# Mutating a minibinder against a Stachybotrys Ecp2 domain protein

A tryptophan offers a binder a broad aromatic face, and one stands among the acidic side chains at this site on the Ecp2 effector protein domain-containing protein of Stachybotrys. All structures and changes in binding described here were computed, not measured in the laboratory.

Target sequence: MRVSGLLAIVPLIAGVQSQGVGVGVKFEVSTNLEDCNAARPFVGWAGWYDDVDECNQLLDPVPNPRYGNAARATLVNPGWAVELFSELNCWGDSIYLDTPYACEATASGAVLHSWRLVRT

Starting minibinder: QEKKMKQEEYEKEFLKQYKEYLKKNPISPEKAKEIRNRLYYLLTIKLNDDGEITQEEFEEKMKEYLKKLQ

A model of the two together, with the target as the first chain:
Amino acid sequence: MRVSGLLAIVPLIAGVQSQGVGVGVKFEVSTNLEDCNAARPFVGWAGWYDDVDECNQLLDPVPNPRYGNAARATLVNPGWAVELFSELNCWGDSIYLDTPYACEATASGAVLHSWRLVRT
Amino acid sequence: QEKKMKQEEYEKEFLKQYKEYLKKNPISPEKAKEIRNRLYYLLTIKLNDDGEITQEEFEEKMKEYLKKLQ
């Protein structure tokens, strides 16, 4: 006698998973690639898990051109990265920071104006 | 006799003091997030380079930087 017929149907809930509290990436912006490679940043931010995919403007009383076109991460937790964009609202040319201490600059030389934390 | 903090401890202690700051200083949610993101970076800038600070040093720097951001 064979007993068959337990279906373990696990509903796939299209998945928003709750993020814990924590920092996924720390990064800093420099005037240009030369300054970035020499560890001369203007300013930096931490990207927190609960803000994943949310666009952040680079807010400063005098933000452009003082922030520059280059950036590097200084902490990257596995599974996380930061995108930085040449325009507000996470549009335009972009750079992608997924490796600590590796500087990136916009290909066009455009100054960075926004950023967001993303999952890789 | 230095007590060294790990990253998880920095995050928890920072959020505790940050929440206390927001209770005393009602500000827009936008500004609160900018302070959180910038201040944590500033307080922890040396942690990835072999730097460690004691809990007492962290608390002192937190108060110092919050005054500057007012």

The binder's first helix set Phe14 and Leu15 against the target's Trp48. Its second helix, including Asn37, Tyr40 and Tyr41, lay across the target's strands. Each trial was made from, and compared with, the best design so far, called the working design.

## Trial 1: L15I/R36Y

The binder was changed by L15I/R36Y. What followed for predicted binding was severe impairment. Leu15 had touched the target's Val21 and Trp48, while Arg36 had rested on Trp48 and formed salt bridges with Asp50 and Asp51. Tyrosine lacks that positive charge, and isoleucine branches nearer the backbone than leucine. The variant could not be docked reliably, and either mutation may have been responsible.

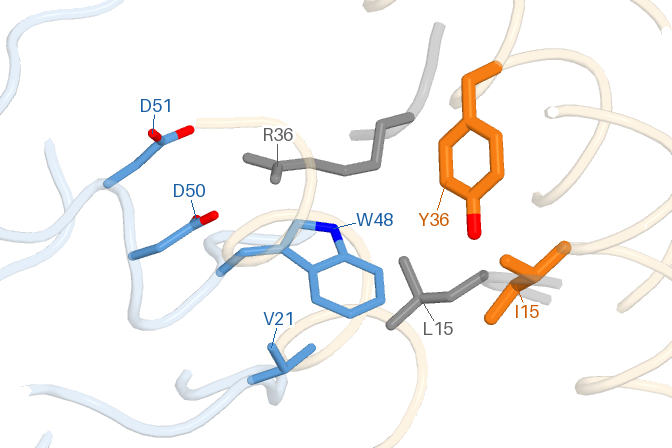
L15I/R36Y overlaid on the earlier pose near target Val21, Trp48, Asp50 and Asp51, with old side chains gray, new ones orange and target residues blue. Each close-up shows one of several predicted models, with close polar atoms joined by dashes; the discussion ignores those that don't recur across predictions.

## Trial 2: L15R/Y41E

Under L15R/Y41E, predicted affinity went down sharply, leaving no credible complex. Tyr41 had lain against the target's Glu28, Gly44 and Trp45 and hydrogen-bonded to Glu28. Glutamate there would bring like charges together, while arginine at position 15 would put a charge into a nonpolar contact.

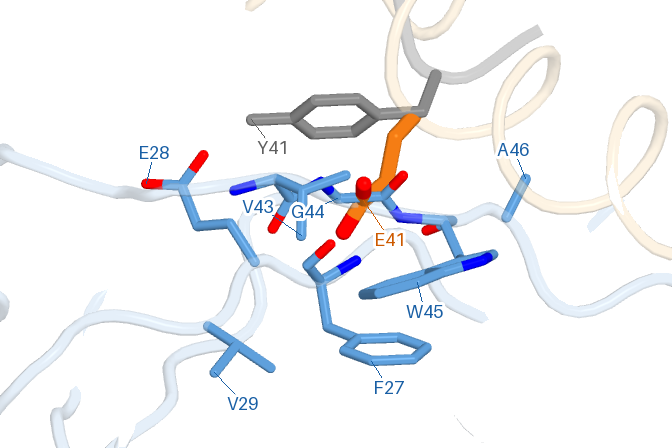
Y41E overlaid on the earlier pose near target Glu28, Gly44 and Trp45.

## Trial 3: E34P/R38L

The E34P/R38L variant's predicted affinity decreased greatly. Both second-helix residues had met the target's Trp45, Glu34 through a hydrogen bond and Arg38 by lying against it. Proline could remove that bond and distort the helix, and leucine has less reach than arginine, but the uncertain model could not separate these effects.

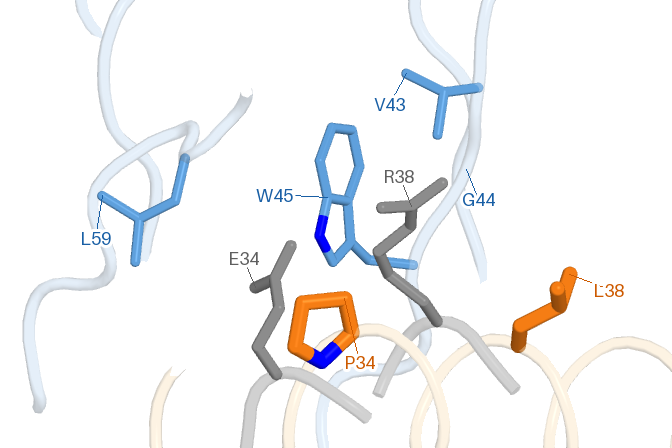
E34P/R38L overlaid on the earlier pose near target Val43 and Trp45.

## Trial 4: Y41Q

The binder was changed by Y41Q, and modelled binding was badly impaired. No dependable placement emerged. Glutamine can donate a hydrogen bond, but it probably could not both reach the target's Glu28 and cover Gly44 and Trp45 as the tyrosine had.

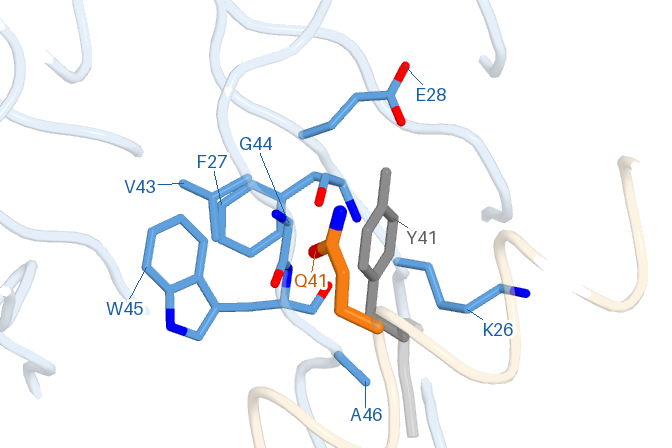
Y41Q overlaid on the earlier pose near target Glu28, Gly44 and Trp45.

## Trial 5: L15Y/R38T

Under L15Y/R38T, expected affinity fell steeply, and the binder's position became uncertain. Tyrosine may have crowded Leu15's place beside the target's Val21 and Trp48. Alternatively, the short threonine, a poor helix former, may have left Trp45 uncovered.

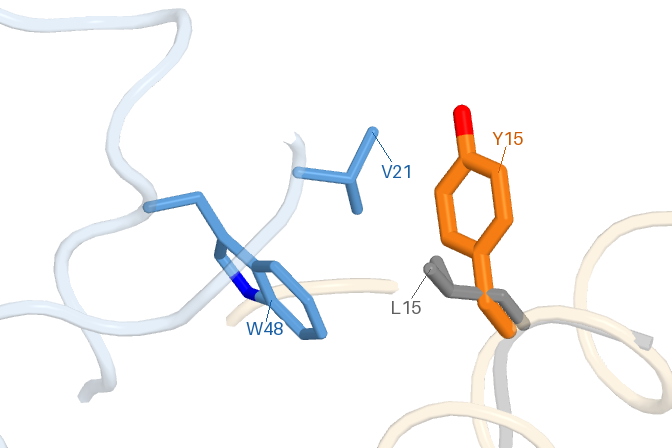
L15Y overlaid on the earlier pose near target Val21 and Trp48.

## Trial 6: D49S

The D49S variant's predicted affinity increased, and it became the working design. Asp49, in a binder loop, had hydrogen-bonded to the target's Tyr101, whereas serine made no persistent contact. The contacts did not explain the gain, although shedding a negative charge may have suited this acidic target.

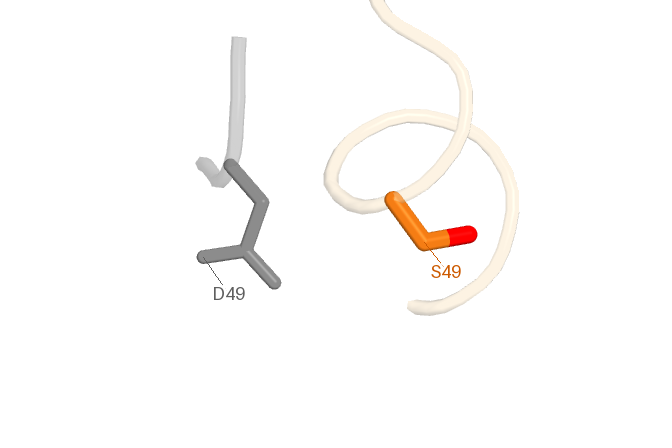
D49S with the old binder overlaid on the new pose, and no target residue near enough to draw.

## Trial 7: T44L/N48E

The binder was changed by T44L/N48E. The predicted result was a large loss of binding, with no trustworthy arrangement of the chains. Thr44, in the second helix, had hydrogen-bonded to the target's Lys26, which the loop residue Asn48 only grazed. Leucine removed a hydroxyl and glutamate added a charge, so the cause was ambiguous.

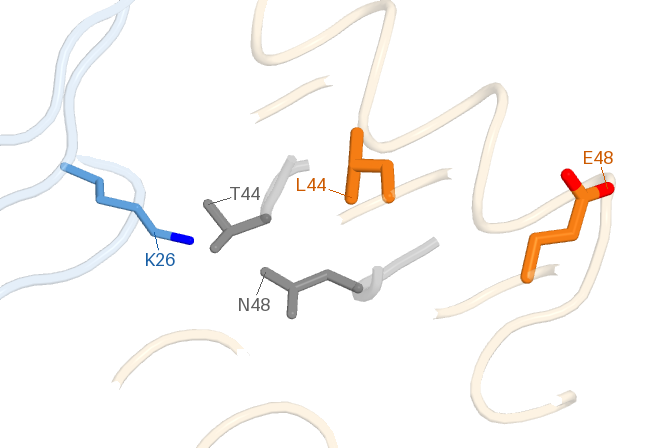
T44L/N48E overlaid on the earlier pose near target Lys26.

## Trial 8: R36K

Under R36K, computed affinity went down. Lysine kept the contact with the target's Trp48 and the salt bridge to Asp51, but lost Asp50, as might be expected of a smaller charged group.

Elsewhere, binder Lys33 gained a salt bridge to Glu54, and Arg38 reached Val43. However, binder Glu11 lost its hydrogen bond to the Val23 backbone, and Asn37 no longer nestled against Ala46. These more distant losses may have contributed to the decline.

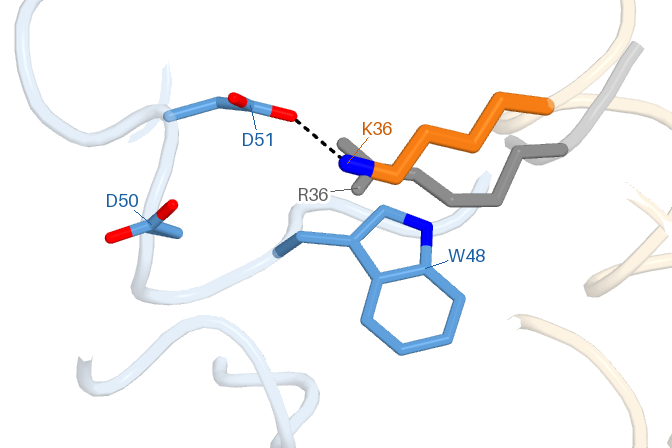
R36K beside target Trp48, Asp50 and Asp51.

## Trial 9: Y41F/I45N

The Y41F/I45N variant's predicted affinity decreased. Phenylalanine preserved the ring contacts with the target's Glu28, Gly44 and Trp45 and added Lys26, but had no hydroxyl to bond with Glu28. Asn45, in the binder's loop, only brushed the surface, as isoleucine had. Binder Glu11, Arg38 and Tyr40 gained contacts, while Asn37 again lost its close fit against Ala46. The missing hydroxyl was a plausible cause, though the paired mutations left this open.

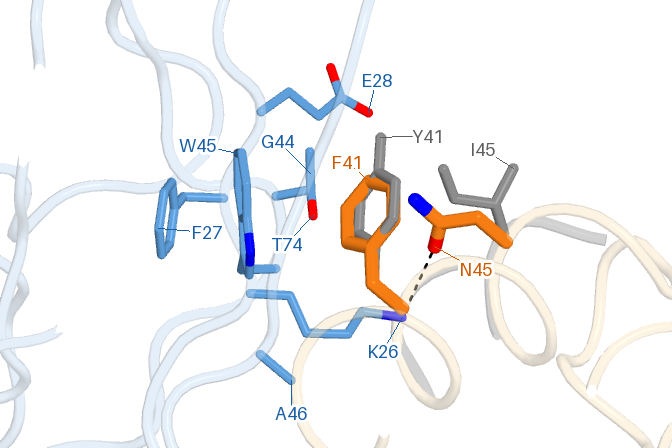
Y41F/I45N beside target Lys26, Glu28, Trp45 and Thr74.

## Trial 10: F14Q/R36V

The binder was changed by F14Q/R36V, and predicted binding suffered heavily. Both original side chains had rested on the target's Trp48. Glutamine gave up an aromatic ring, and valine offered neither the length nor the charge to pair with Asp50 and Asp51. Either loss could explain why no convincing complex was obtained.

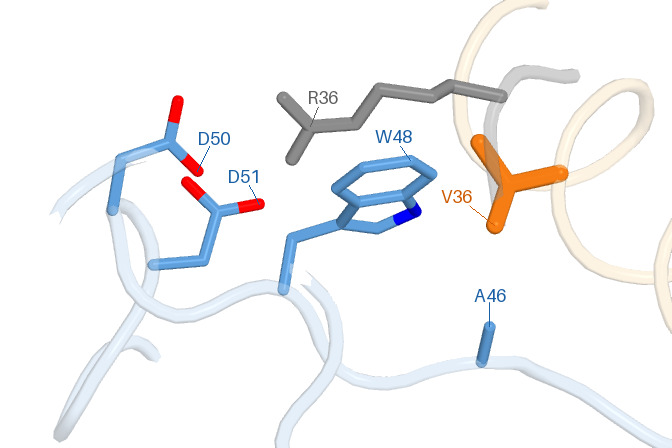
R36V overlaid on the earlier pose near target Trp48, Asp50 and Asp51.

## Trial 11: L15Q/Y40L

Under L15Q/Y40L, modelled affinity dropped markedly, and the docking was unreliable. Tyr40 had spanned the target's Val23, Ala46 and Trp48. Leucine may have been too small for that patch, or glutamine too polar to replace Leu15.

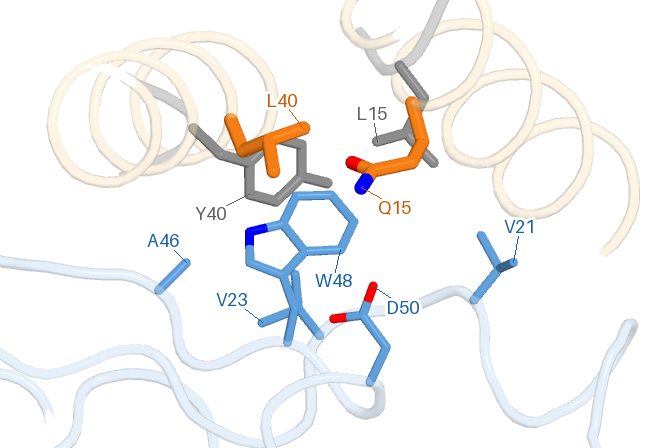
L15Q/Y40L overlaid on the earlier pose near target Val21, Val23, Ala46 and Trp48.

## Trial 12: Y41F

The Y41F variant's predicted affinity decreased greatly, and it could not be placed with assurance. Only the hydroxyl had been removed, which suggested that the hydrogen bond to the target's Glu28 mattered. The same mutation had done less damage alongside I45N, for reasons the contacts did not reveal.

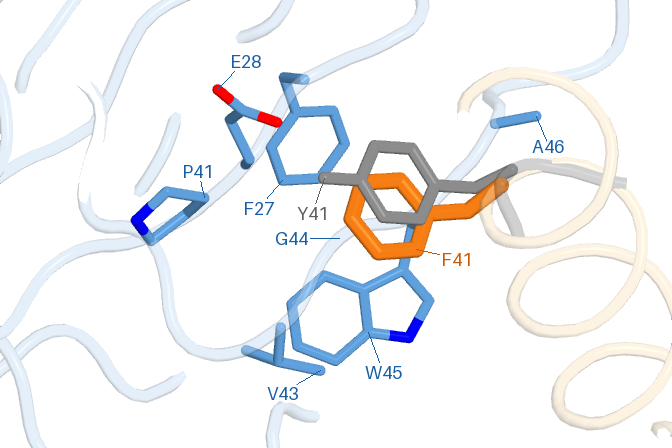
Y41F overlaid on the earlier pose near target Glu28, Gly44 and Trp45.

## Trial 13: Y40A

The binder was changed by Y40A. What followed was a major impairment of predicted binding, with no secure fit. A methyl group probably left the target's Val23, Ala46 and Trp48 poorly covered, implying that this patch favored a large side chain.

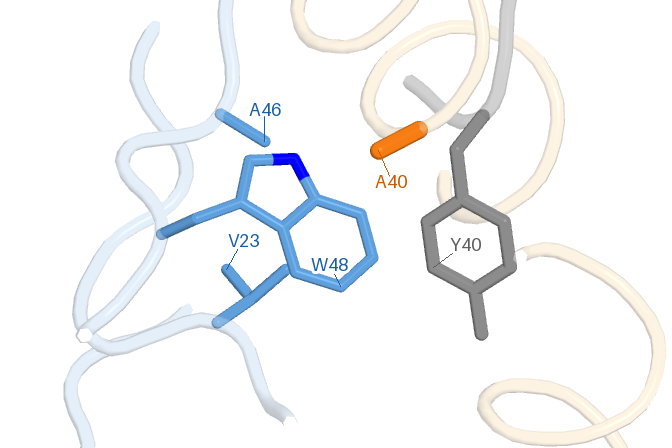
Y40A beside target Val23, Ala46 and Trp48.

## Trial 14: T44L

Under T44L, expected affinity went far down, and the binding mode was left unresolved. This mutation was therefore sufficient for a loss like that in trial 7. Leucine's side chain cannot hydrogen-bond to the target's Lys26, and its bulk may also have obstructed a close approach.

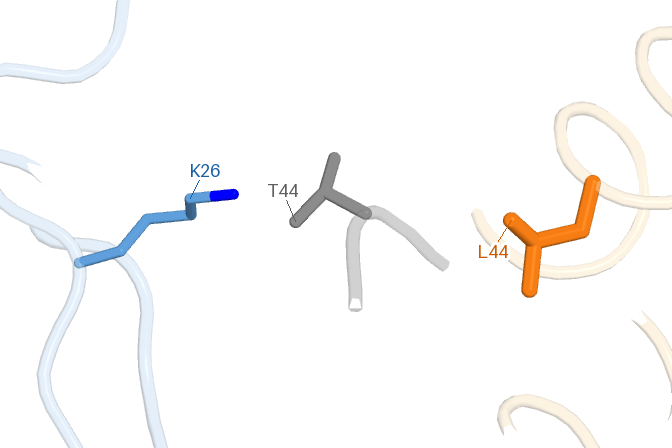
T44L overlaid on the earlier pose near target Lys26.

## Trial 15: R36K/L43I

The R36K/L43I variant's predicted affinity increased, and both mutations joined D49S in the working design. Lys36 again held the target's Trp48 and Asp51 without Asp50. Binder Lys33 gained Glu54, Arg38 exchanged a salt bridge to Asp60 for contact with Val43, and Tyr40 reached Lys26. This time, the Glu11 and Asn37 contacts lost in trial 8 survived.

Since R36K alone had been unfavorable, L43I made the difference in this background. Neither leucine nor isoleucine touched the target steadily, so the effect was presumably indirect, perhaps through the seating of the second helix.

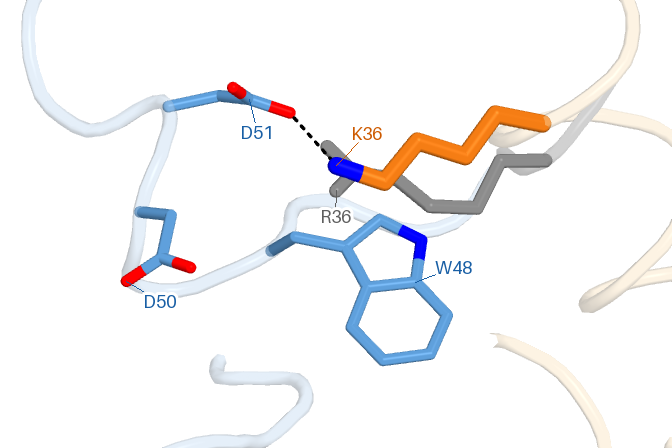
R36K beside target Trp48, Asp50 and Asp51.

## Trial 16: N48E

The binder was changed by N48E, and computed binding was strongly impaired. Asparagine had made no lasting contact, whereas glutamate formed a salt bridge with the target's Lys26. The binder shifted, however. Its Glu11, Lys36 and Asn37 found new contacts, but Tyr40 left Lys26, Thr44 lost a backbone hydrogen bond to it, and Asn37 lost its snug contact with Ala46. The new charge pair apparently came at the expense of the established fit.

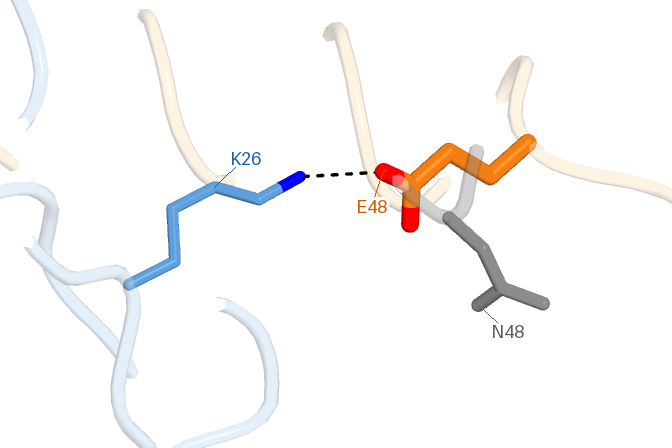
N48E beside target Lys26, with the old binder overlaid on the new pose.

## The resulting design

The best design carried R36K/L43I/D49S. It had a confidently modelled interface and was predicted to bind far better than the starting binder.

Final sequence: QEKKMKQEEYEKEFLKQYKEYLKKNPISPEKAKEIKNRLYYLITIKLNSDGEITQEEFEEKMKEYLKKLQ

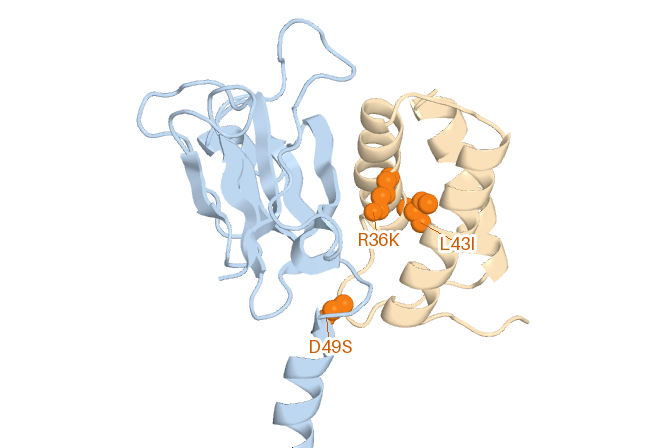
The final complex, with the target pale blue, the binder pale orange and the mutated side chains as orange spheres.

## What the target favors

The predictions favored three binder residues most clearly: a large ring at position 40 over the target's Val23, Ala46 and Trp48; tyrosine at 41, with its hydroxyl meeting Glu28; and a small hydrogen-bonding residue at 44 beside Lys26.

The best model also had nonpolar residues at 14 and 15 against Trp48, positive charges at 33 and 36 facing Glu54 and Asp51, and Glu34 and Arg38 beside Trp45. Binder Asn37 fitted against Ala46 and bonded to it backbone to backbone. Support for these choices was weaker, coming mostly from paired mutations or contacts alone.

Away from direct contact, the predictions favored serine over aspartate at 49, and isoleucine at 43 when lysine occupied 36. They argued against shrinking Tyr40, replacing Tyr41, putting leucine at 44, or adding glutamate at 48, even though it could form a salt bridge.